# Shaping a nanobody against an ArsR family regulator

We begin with a nanobody whose three binding loops lie across a bacterial transcriptional regulator of the ArsR family. Every structure here is a model, so every effect on binding is a prediction, not a measurement.

The target: MERIAETLKALSDPTRLRIVSLLRHGELCVCDLTEALQTPQSKVSRHLAFLKNAGWVRARRSGKWVYYQILDSEPSLQASIAQALTMHIAKHPVCLEDDRRYFDYLATKSSRSCD

The starting nanobody: EVQLVESGGGVVQPGGSLRLSCAASGFDFRFFTMSWVRQAPGKGPEWVSSIIESPDFILYADSVKGRFTISRDNSKNTLYLQMNSLRPEDTALYYCARDIPSLIRGNIKVSSQGTLVTVSS

This is the structural model for those sequences.
Amino acid sequence: MERIAETLKALSDPTRLRIVSLLRHGELCVCDLTEALQTPQSKVSRHLAFLKNAGWVRARRSGKWVYYQILDSEPSLQASIAQALTMHIAKHPVCLEDDRRYFDYLATKSSRSCD
Amino acid sequence: EVQLVESGGGVVQPGGSLRLSCAASGFDFRFFTMSWVRQAPGKGPEWVSSIIESPDFILYADSVKGRFTISRDNSKNTLYLQMNSLRPEDTALYYCARDIPSLIRGNIKVSSQGTLVTVSS
């Protein structure tokens, strides 16, 4: 029971909820999230570590960059909660604005992804 | 396991139309933004279109705006691409994908066979 409570505590933060919603778009790095959230890189990195340690996201290293994605490779409490949660928060004005900033960023960005 | 199976490709004359389908399984289809990617022979992958939630947020590459329409049916776990006014430069192998950031980085992971679209006279 306490482990489940700790897992859910990782979502008890507005920024971490917004990160989970943005990860619907695929693997994102810290730069992607910094742009979408309008939040300093150090703060984004800290939130990602929190989510990773609680089992919400996984990290993948490719060259110099670390990419994050939702854990969805098998049925889990996190996968079920992430789906139900994002169906409701994705339409929240804050998350809609995050999505708009993210896609505007993609539309104006050169071939380089992070840095 | 994640599976994406594309269909609906074929040979068509310039100005013609095709409708592509992508059947998805092995993941929460409704959770993910879905995209179409194409790869012409001898060229790198190119992002075509993405849909977040039908019909709330849709993006197109400039090269296909006004000609292509993306849609999804979450009850059938199926993604669609209606392609109108096709041009020879649309000739490519078309894939569906759930990972937009890889498209921007040019690091697209293509794990399906795709569906071939050939536009020629």
């Amino acid at each position: 029971m306490e482990r489940i409570a700790e897992t859910l505590k990782a979502l008890s933060d507005p920024t971490r909820l917004r990160i989970v919603s943005l990860l619907r778009h695929g693997e994102l790095c810290v730069c992607d999230l910094t742009e979408a959230l309008q939040t300093p890189q150090s703060k984004v990195s800290r939130h990602l570590a929190f989510l990773k340690n609680a089992g919400w996201v996984r990290a993948r290293r490719s060259g110099k960059w670390v990419y994050y994605q939702i854990l969805d490779s098998e049925p889990s409490l996190q996968a079920s909660i992430a789906q139900a949660l994002t169906m409701h928060i994705a339409k929240h004005p804050v998350c809609l604005e995050d999505d708009r900033r993210y896609f505007d960023y993609l539309a104006t960005k050169s071939s380089r992804s992070c840095d | 396991e994640v599976q994406l199976v594309e269909s609906g490709g074929g040979v068509v004359q310039p100005g013609g139309s095709l409708r592509l389908s992508c059947a998805a399984s092995g993941f929460d289809f409704r959770f993910f933004t879905m995209s179409w990617v194409r790869q012409a022979p001898g060229k790198g992958p190119e992002w075509v279109s993405s849909i977040i939630e039908s019909p709330d947020f849709i993006l197109y590459a400039d090269s296909v705006k006004g000609r292509f329409t993306i849609s999804r049916d979450n009850s059938k776990n199926t993604l669609y691409l209606q392609m109108n006014s096709l041009r020879p430069e649309d000739t490519a192998l078309y894939y569906c994908a759930r990972d937009i950031p890889s498209l921007i980085r040019g690091n697209i992971k293509v794990s399906s066979q795709g569906t071939l679209v050939t536009v020629s006279s």

Numbering runs sequentially along each chain, without an antibody scheme. In the nanobody's first loop, F31 and F32 lie against target R24, while T33 hydrogen-bonds to target R24 and H25. Around the second loop, I52, F57 and L59 gather at target F103. In the third, R105 forms a salt bridge with target D32. All replacements are in the nanobody, each made on the best design so far.

## F27->L and R105->Y

In our first design, F27, which only grazes target D72, becomes leucine. R105, which pairs with target D32 and rests on Y67 and S113, becomes tyrosine.

The design scores far below the start, and no reliable pose emerges. Losing the salt bridge is a plausible cause, though F27->L may contribute.

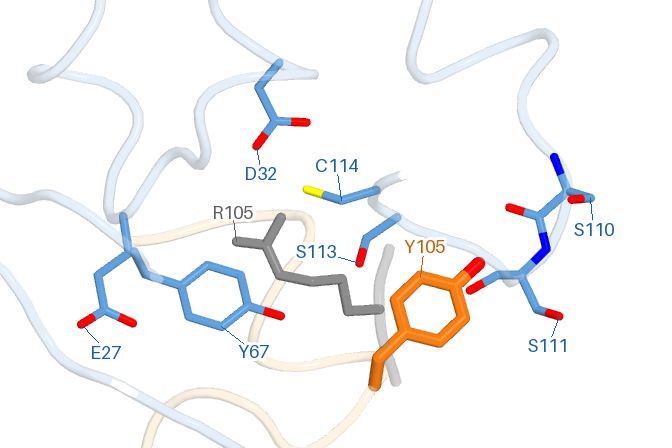
R105->Y overlaid on the earlier pose, with the old side chain gray, the new one orange, and target residues including D32 and Y67 blue. Only one of the repeated predictions is pictured each time, with dashes for its possible hydrogen bonds; the discussion ignores those that don't recur across predictions.

## F32->Y and E53->F

F32, lying against target R24 and D72, gains a hydroxyl. E53, which brushes target K91, trades its charge for a ring.

Together they are predicted to weaken binding. The placement is uncertain, so contacts cannot tell us why, and we keep the starting design.

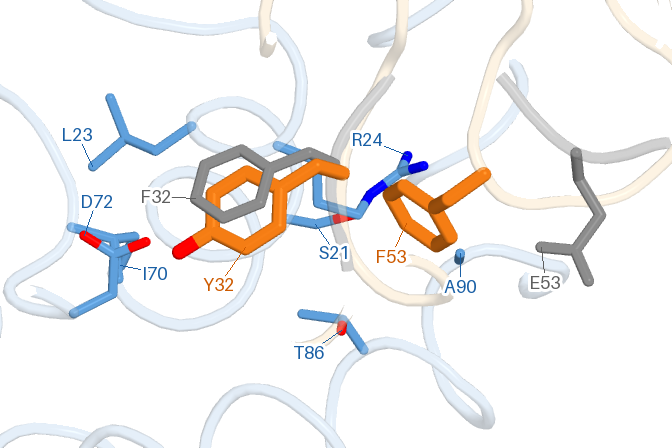
F32->Y and E53->F overlaid on the earlier pose, near target R24, D72 and A90.

## R30->S and F31->I

R30 hardly reaches target Q83 and M87, whereas F31 nestles among target R24, I70, A82 and T86. They become serine and isoleucine.

This design scores below the start and has no dependable pose. Perhaps a branched side chain cannot cover the patch as the flat ring does.

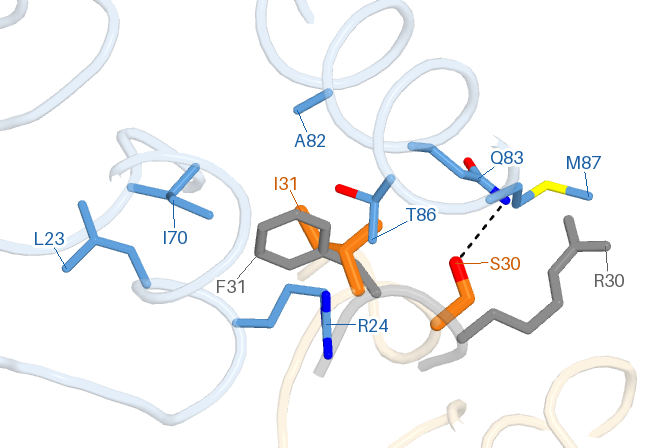
R30->S and F31->I beside target R24, I70, Q83 and T86.

## D28->T and E53->F

Now E53->F returns, at the edge of target K91, with threonine replacing D28, which rests on target Q83.

The pair scores far above the start, and we carry both forward. F53 lies against target R24, M87 and A90, and T28 makes a backbone hydrogen bond to target D72. Elsewhere, nanobody F32 reaches target G26, I100 meets target L106, and the P45 backbone bonds to target R112.

The ring probably suits this largely nonpolar patch better than a carboxylate. Yet it scores below the start alongside F32->Y, so we cannot credit it alone.

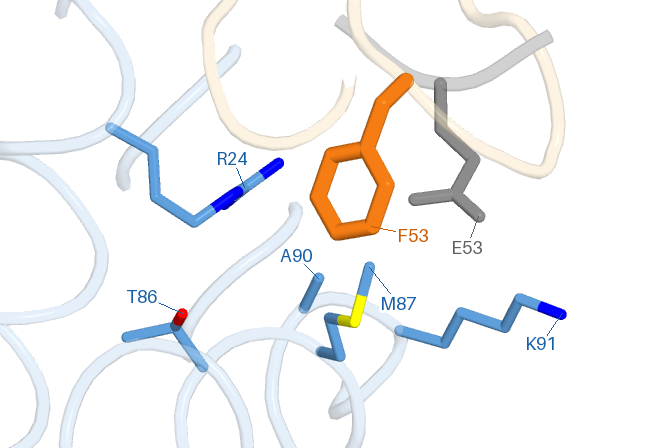
E53->F among target R24, M87, A90 and K91.

## F31->S and I52->A

Here two side chains shrink: F31, now against target R24, I70, Q83 and T86, and I52, against target H25 and F103.

Binding is predicted to weaken sharply relative to the best design so far. The nanobody shifts, with S31 only skimming target M87 and A52 scarcely reaching the old partners. Lost hydrophobic packing is the likely cost.

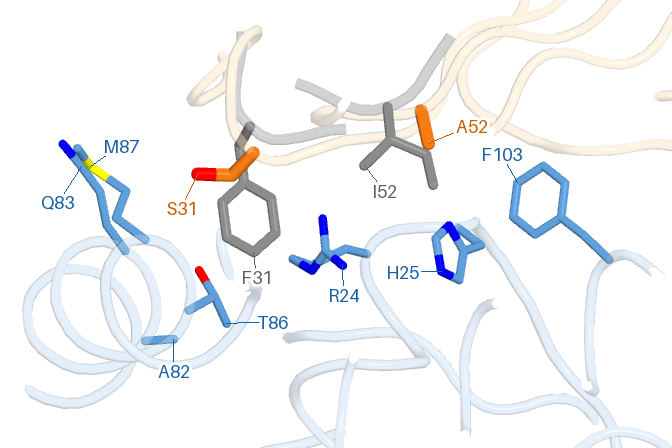
F31->S and I52->A near target R24, H25, M87 and F103.

## F32->I and S102->R

Isoleucine replaces F32, which covers target R24, G26, I70 and D72. Arginine replaces S102, which hydrogen-bonds to target E27 and touches Y67.

This scores far below the best design so far, without a trustworthy pose. Arginine might complement target E27 in charge but may be too bulky here, and losing the ring could also matter.

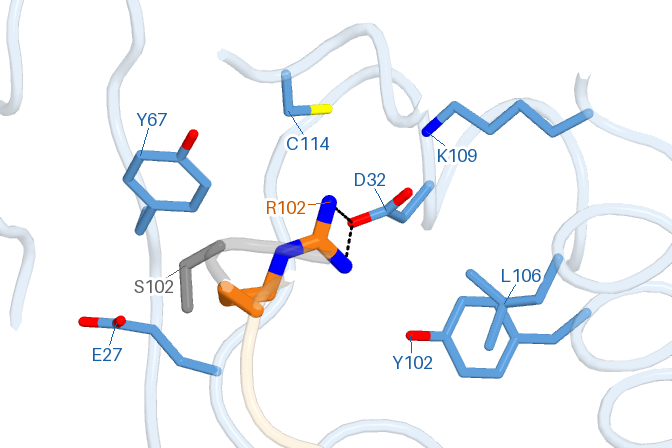
S102->R near target E27, D32 and Y67.

## S102->P and I104->Q

This time S102, the partner of target E27 and Y67, becomes proline, while I104, leaning on target R112, becomes glutamine.

The replacements are predicted to weaken binding greatly. The pose moves, and neither new residue keeps a lasting contact. Proline lacks serine's hydroxyl and restricts the backbone, which may reshape the third loop.

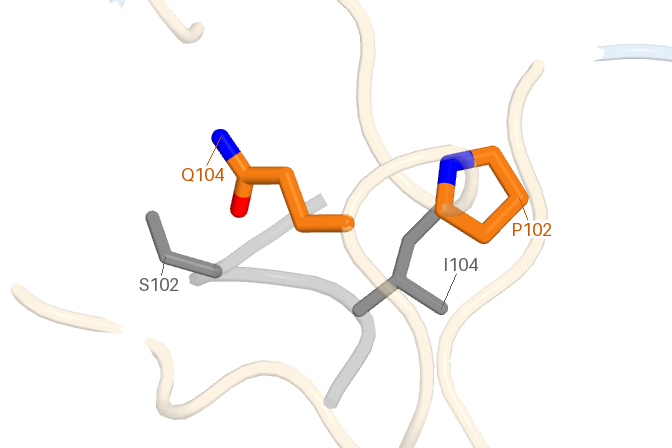
S102->P and I104->Q, with the old nanobody overlaid on the new pose and no target residue near enough to draw.

## S50->R and P101->H

S50 touches target F103, and P101 sits on target L28 and D32. We put arginine and histidine in their places.

The result scores far below the best design so far. R50 still meets target F103 and H101 hydrogen-bonds to target D32, but contacts elsewhere with target G26, L106 and R112 disappear. The larger side chains may disturb the surrounding fit.

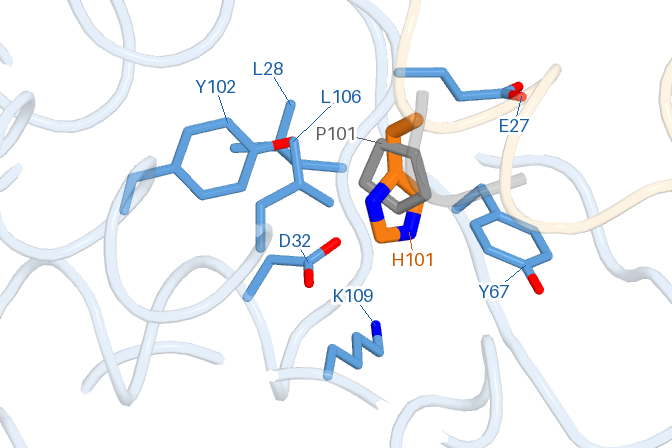
P101->H beside target L28, D32 and Y102.

## F53->W and R105->Q

F53, on target R24, M87 and A90, grows to tryptophan. Glutamine replaces R105, which now pairs with target D32, lies against W65, R112 and C114, and hydrogen-bonds to target Y67, Y105 and the S111 backbone.

Predicted binding weakens substantially, and the nanobody cannot be placed with confidence. Shorter, neutral glutamine probably cannot sustain that network, although tryptophan may share the blame.

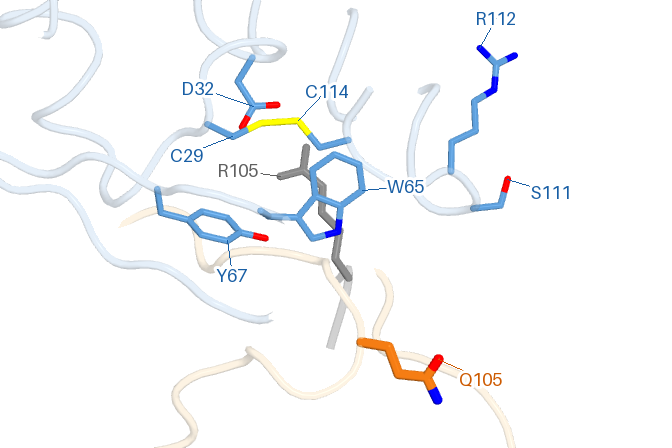
R105->Q among target D32, W65, Y67 and S111.

## F31->I and F53->W

Next, F53->W, at the same patch, accompanies isoleucine in place of F31, which touches target R24, I70, Q83 and T86.

The design scores far below the best so far. I31 contacts target Q83 and M87, while W53 contacts target A90 and K91. Notice that both have left target R24, suggesting that the phenylalanines fit around it better.

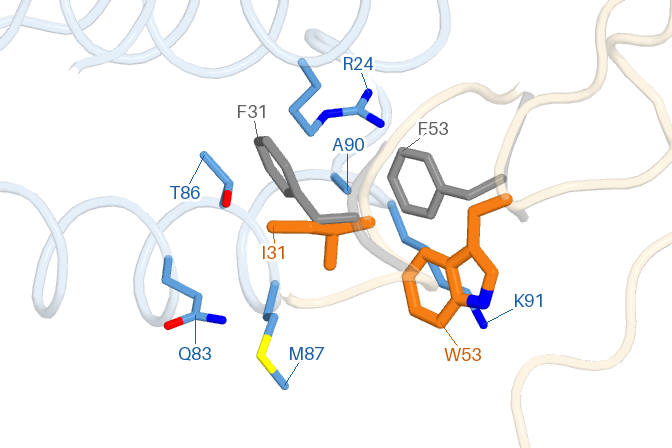
F31->I and F53->W near target R24, Q83 and A90, with the old nanobody overlaid on the new pose.

## L59->M and R98->L

L59, against target F103, becomes methionine. R98, only loosely touching target H25, G26 and Q69, becomes leucine.

These are predicted to weaken binding markedly, with no reliable pose. The old contacts do not explain so large an effect, though R98 might support the third loop's shape.

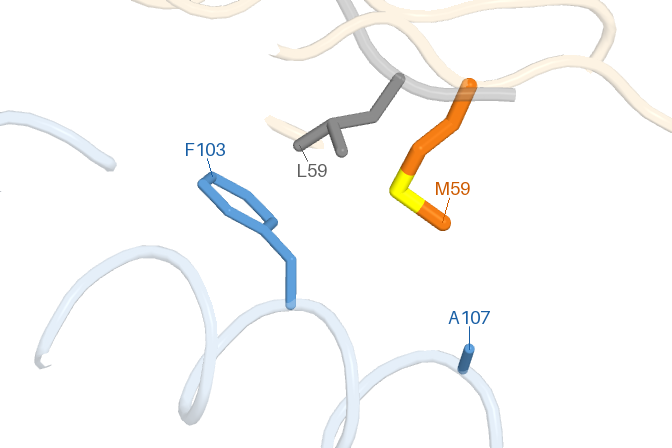
L59->M beside target F103 and A107.

## F31->I and R98->Q

Glutamine now takes the lightly engaged position of R98, and isoleucine replaces F31 on target R24, I70, Q83 and T86.

Against the best design so far, this scores much lower. Q98 still skims target H25 and G26, but I31 retains only target Q83. That points toward the missing ring without isolating it.

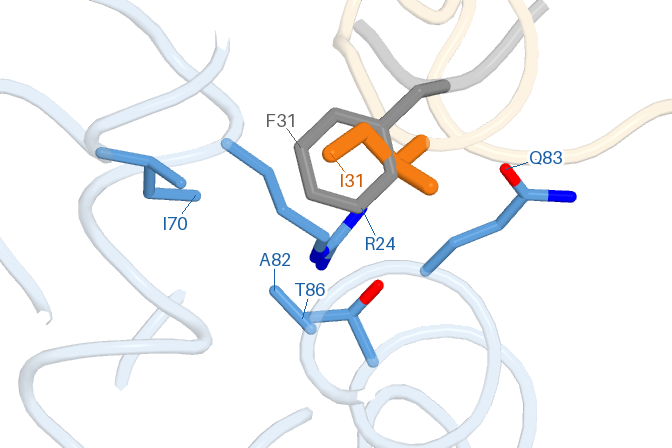
F31->I near target R24, I70 and Q83.

## F31->I and I100->T

The same F31 replacement comes with threonine for I100, which rests on target L106.

Binding is predicted to weaken greatly, even though T100 hydrogen-bonds to target Y102 and the H25 backbone and touches F103 and L106. The pose shifts, I31 holds only target Q83, and nanobody T28 and P45 lose their hydrogen bonds. Local gains apparently fail to offset the wider losses.

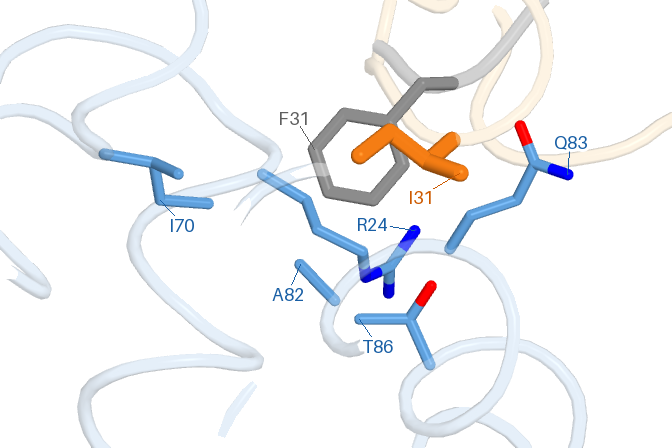
F31->I with target I70, A82, Q83 and T86.

## F31->M and R105->I

Flexible methionine replaces F31 on the target's R24 and I70 patch. Isoleucine replaces R105 in its network around target D32 and Y67.

This design scores far below the best so far and finds no dependable placement. Hydrophobic bulk probably cannot stand in for a flat ring and a charged hydrogen-bond donor together.

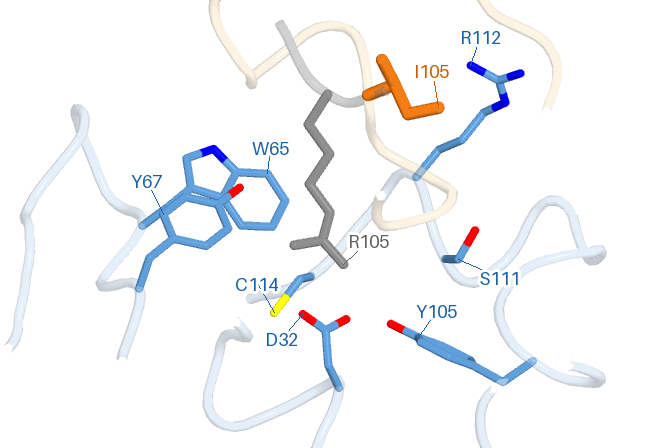
R105->I overlaid on the earlier pose, near target D32, W65 and Y67.

## R30->N and I52->D

R30, which just brushes target M87, becomes asparagine. I52, against target H25 and F103, becomes aspartate.

The pair is predicted to strengthen binding, and both join the best design so far. D52 forms a salt bridge with target R24, while N30 has no persistent contact. Nanobody F57 gains target F103, though F53 loses target A90. The new charge pair is an appealing explanation, but we never see it separately from R30->N.

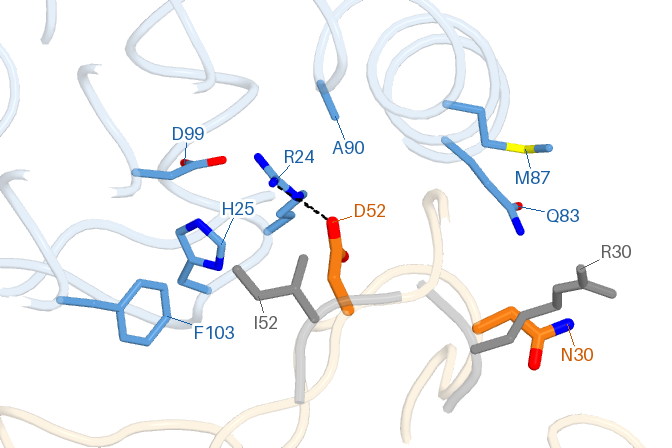
I52->D and R30->N near target R24, H25, M87 and F103.

## R98->D and R105->A

Aspartate replaces R98, at the fringe of target H25, G26, Q69 and D72. Alanine replaces R105, still bonded to target D32, Y67, Y105 and S111.

The design scores far below the new best. D98 remains marginal, and A105 has no stable partner. Losing the R105 network is the likeliest reason, though the charge reversal may add to it.

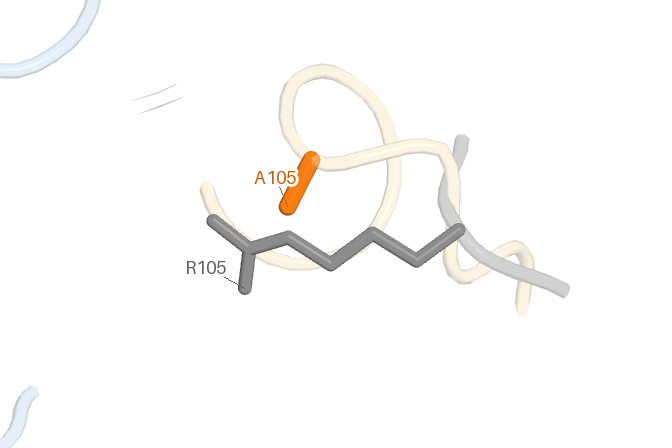
R105->A, with the old nanobody overlaid on the new pose and no target residue within drawing range.

## S54->Y and I104->D

S54, just short of a firm contact with target M87 and K91, becomes tyrosine. I104, on target R112, becomes aspartate.

Predicted binding weakens sharply. Y54 hydrogen-bonds to target K91, but the nanobody moves, and D104 meets target S111 without pairing with R112. That arginine may serve better here as a packing surface than as a charge partner.

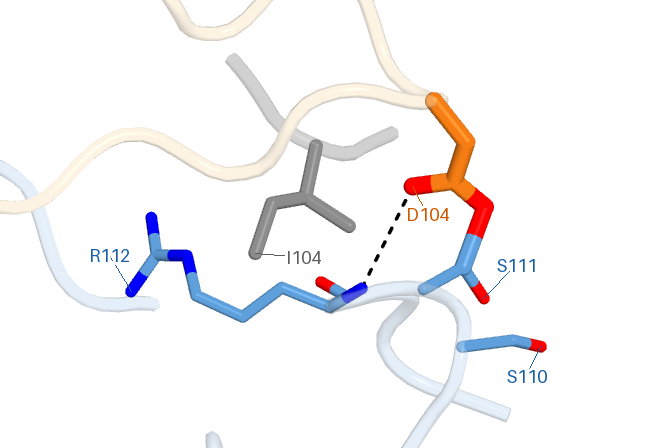
I104->D beside target S110, S111 and R112.

## S54->F and N107->W

Now S54, near target M87 and K91, becomes phenylalanine. Tryptophan replaces N107, which bonds through its backbone to target R60 and S62, rests on W65 and hydrogen-bonds to Y67.

This scores far below the best design so far. F54 settles on target M87, but W107 merely grazes target R60. The large ring probably cannot fit where asparagine fastens the loop to the target's strands.

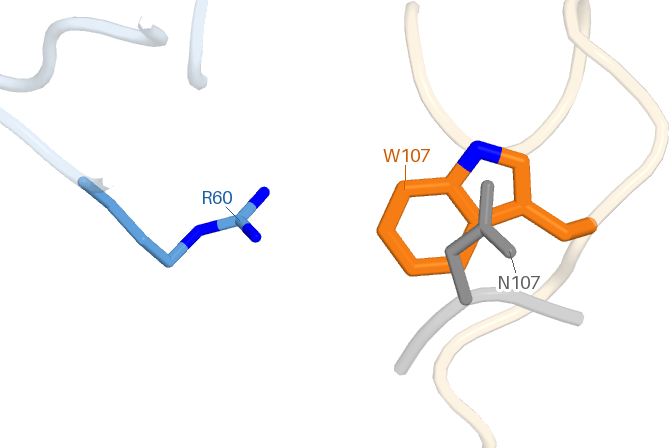
N107->W near target R60, with the old nanobody overlaid on the new pose.

## P101->A and I108->L

P101, on target L28, D32 and Y102, becomes alanine. I108, faintly touching target E27 and R60, becomes leucine.

The design scores about level with the best so far, and neither replacement is kept. A101 touches its surroundings only lightly, and L108 stays peripheral. New contacts, including nanobody I104 with target L106, may compensate.

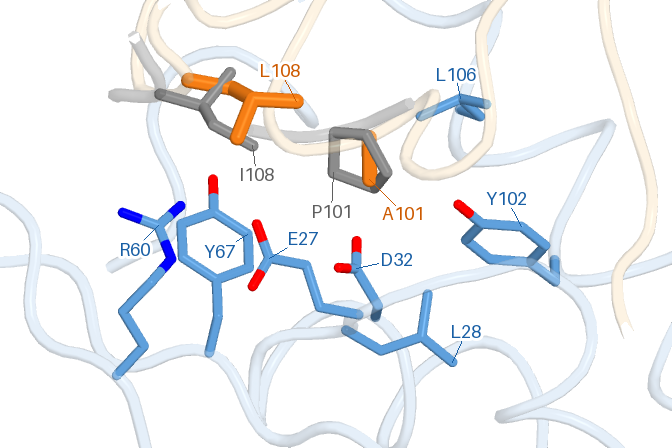
P101->A and I108->L near target E27, L28, D32 and R60.

## The best design and what the target wants

The best design overall carries D28->T, R30->N, I52->D and E53->F. It scores far above the start, with a confidently modelled interface.

Its sequence: EVQLVESGGGVVQPGGSLRLSCAASGFTFNFFTMSWVRQAPGKGPEWVSSIDFSPDFILYADSVKGRFTISRDNSKNTLYLQMNSLRPEDTALYYCARDIPSLIRGNIKVSSQGTLVTVSS

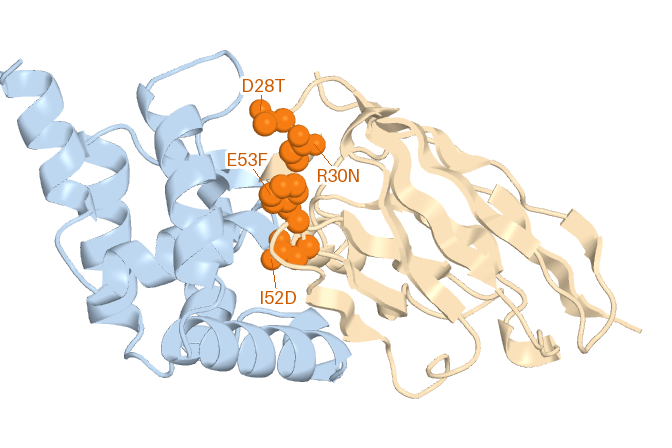
The final complex, with the target pale blue, the nanobody pale orange, and side chains differing from the start as orange spheres.

So what do the predictions favor? Around target R24, they favor phenylalanines at nanobody positions 31 and 32, the T33 backbone hydrogen bond, and an aspartate at 52. Nearby, nanobody F53 covers target M87 and the T28 backbone bonds to target D72. Target F103 takes a largely hydrophobic cover from nanobody W47, F57 and L59.

In the third loop, they favor arginine at 105 for target D32 and its neighbors, compact polar residues at 102 and 107, and hydrophobic ones at 100 and 104. Alanine at 101 with leucine at 108 appears tolerated.

They disfavor designs that remove the F31 ring or the R105 network, enlarge F53 to tryptophan, or add bulk at nanobody positions 101, 102 or 107. Because the replacements come in pairs, each preference is an inference, but the pattern favors adding contacts only where the existing anchors stay seated.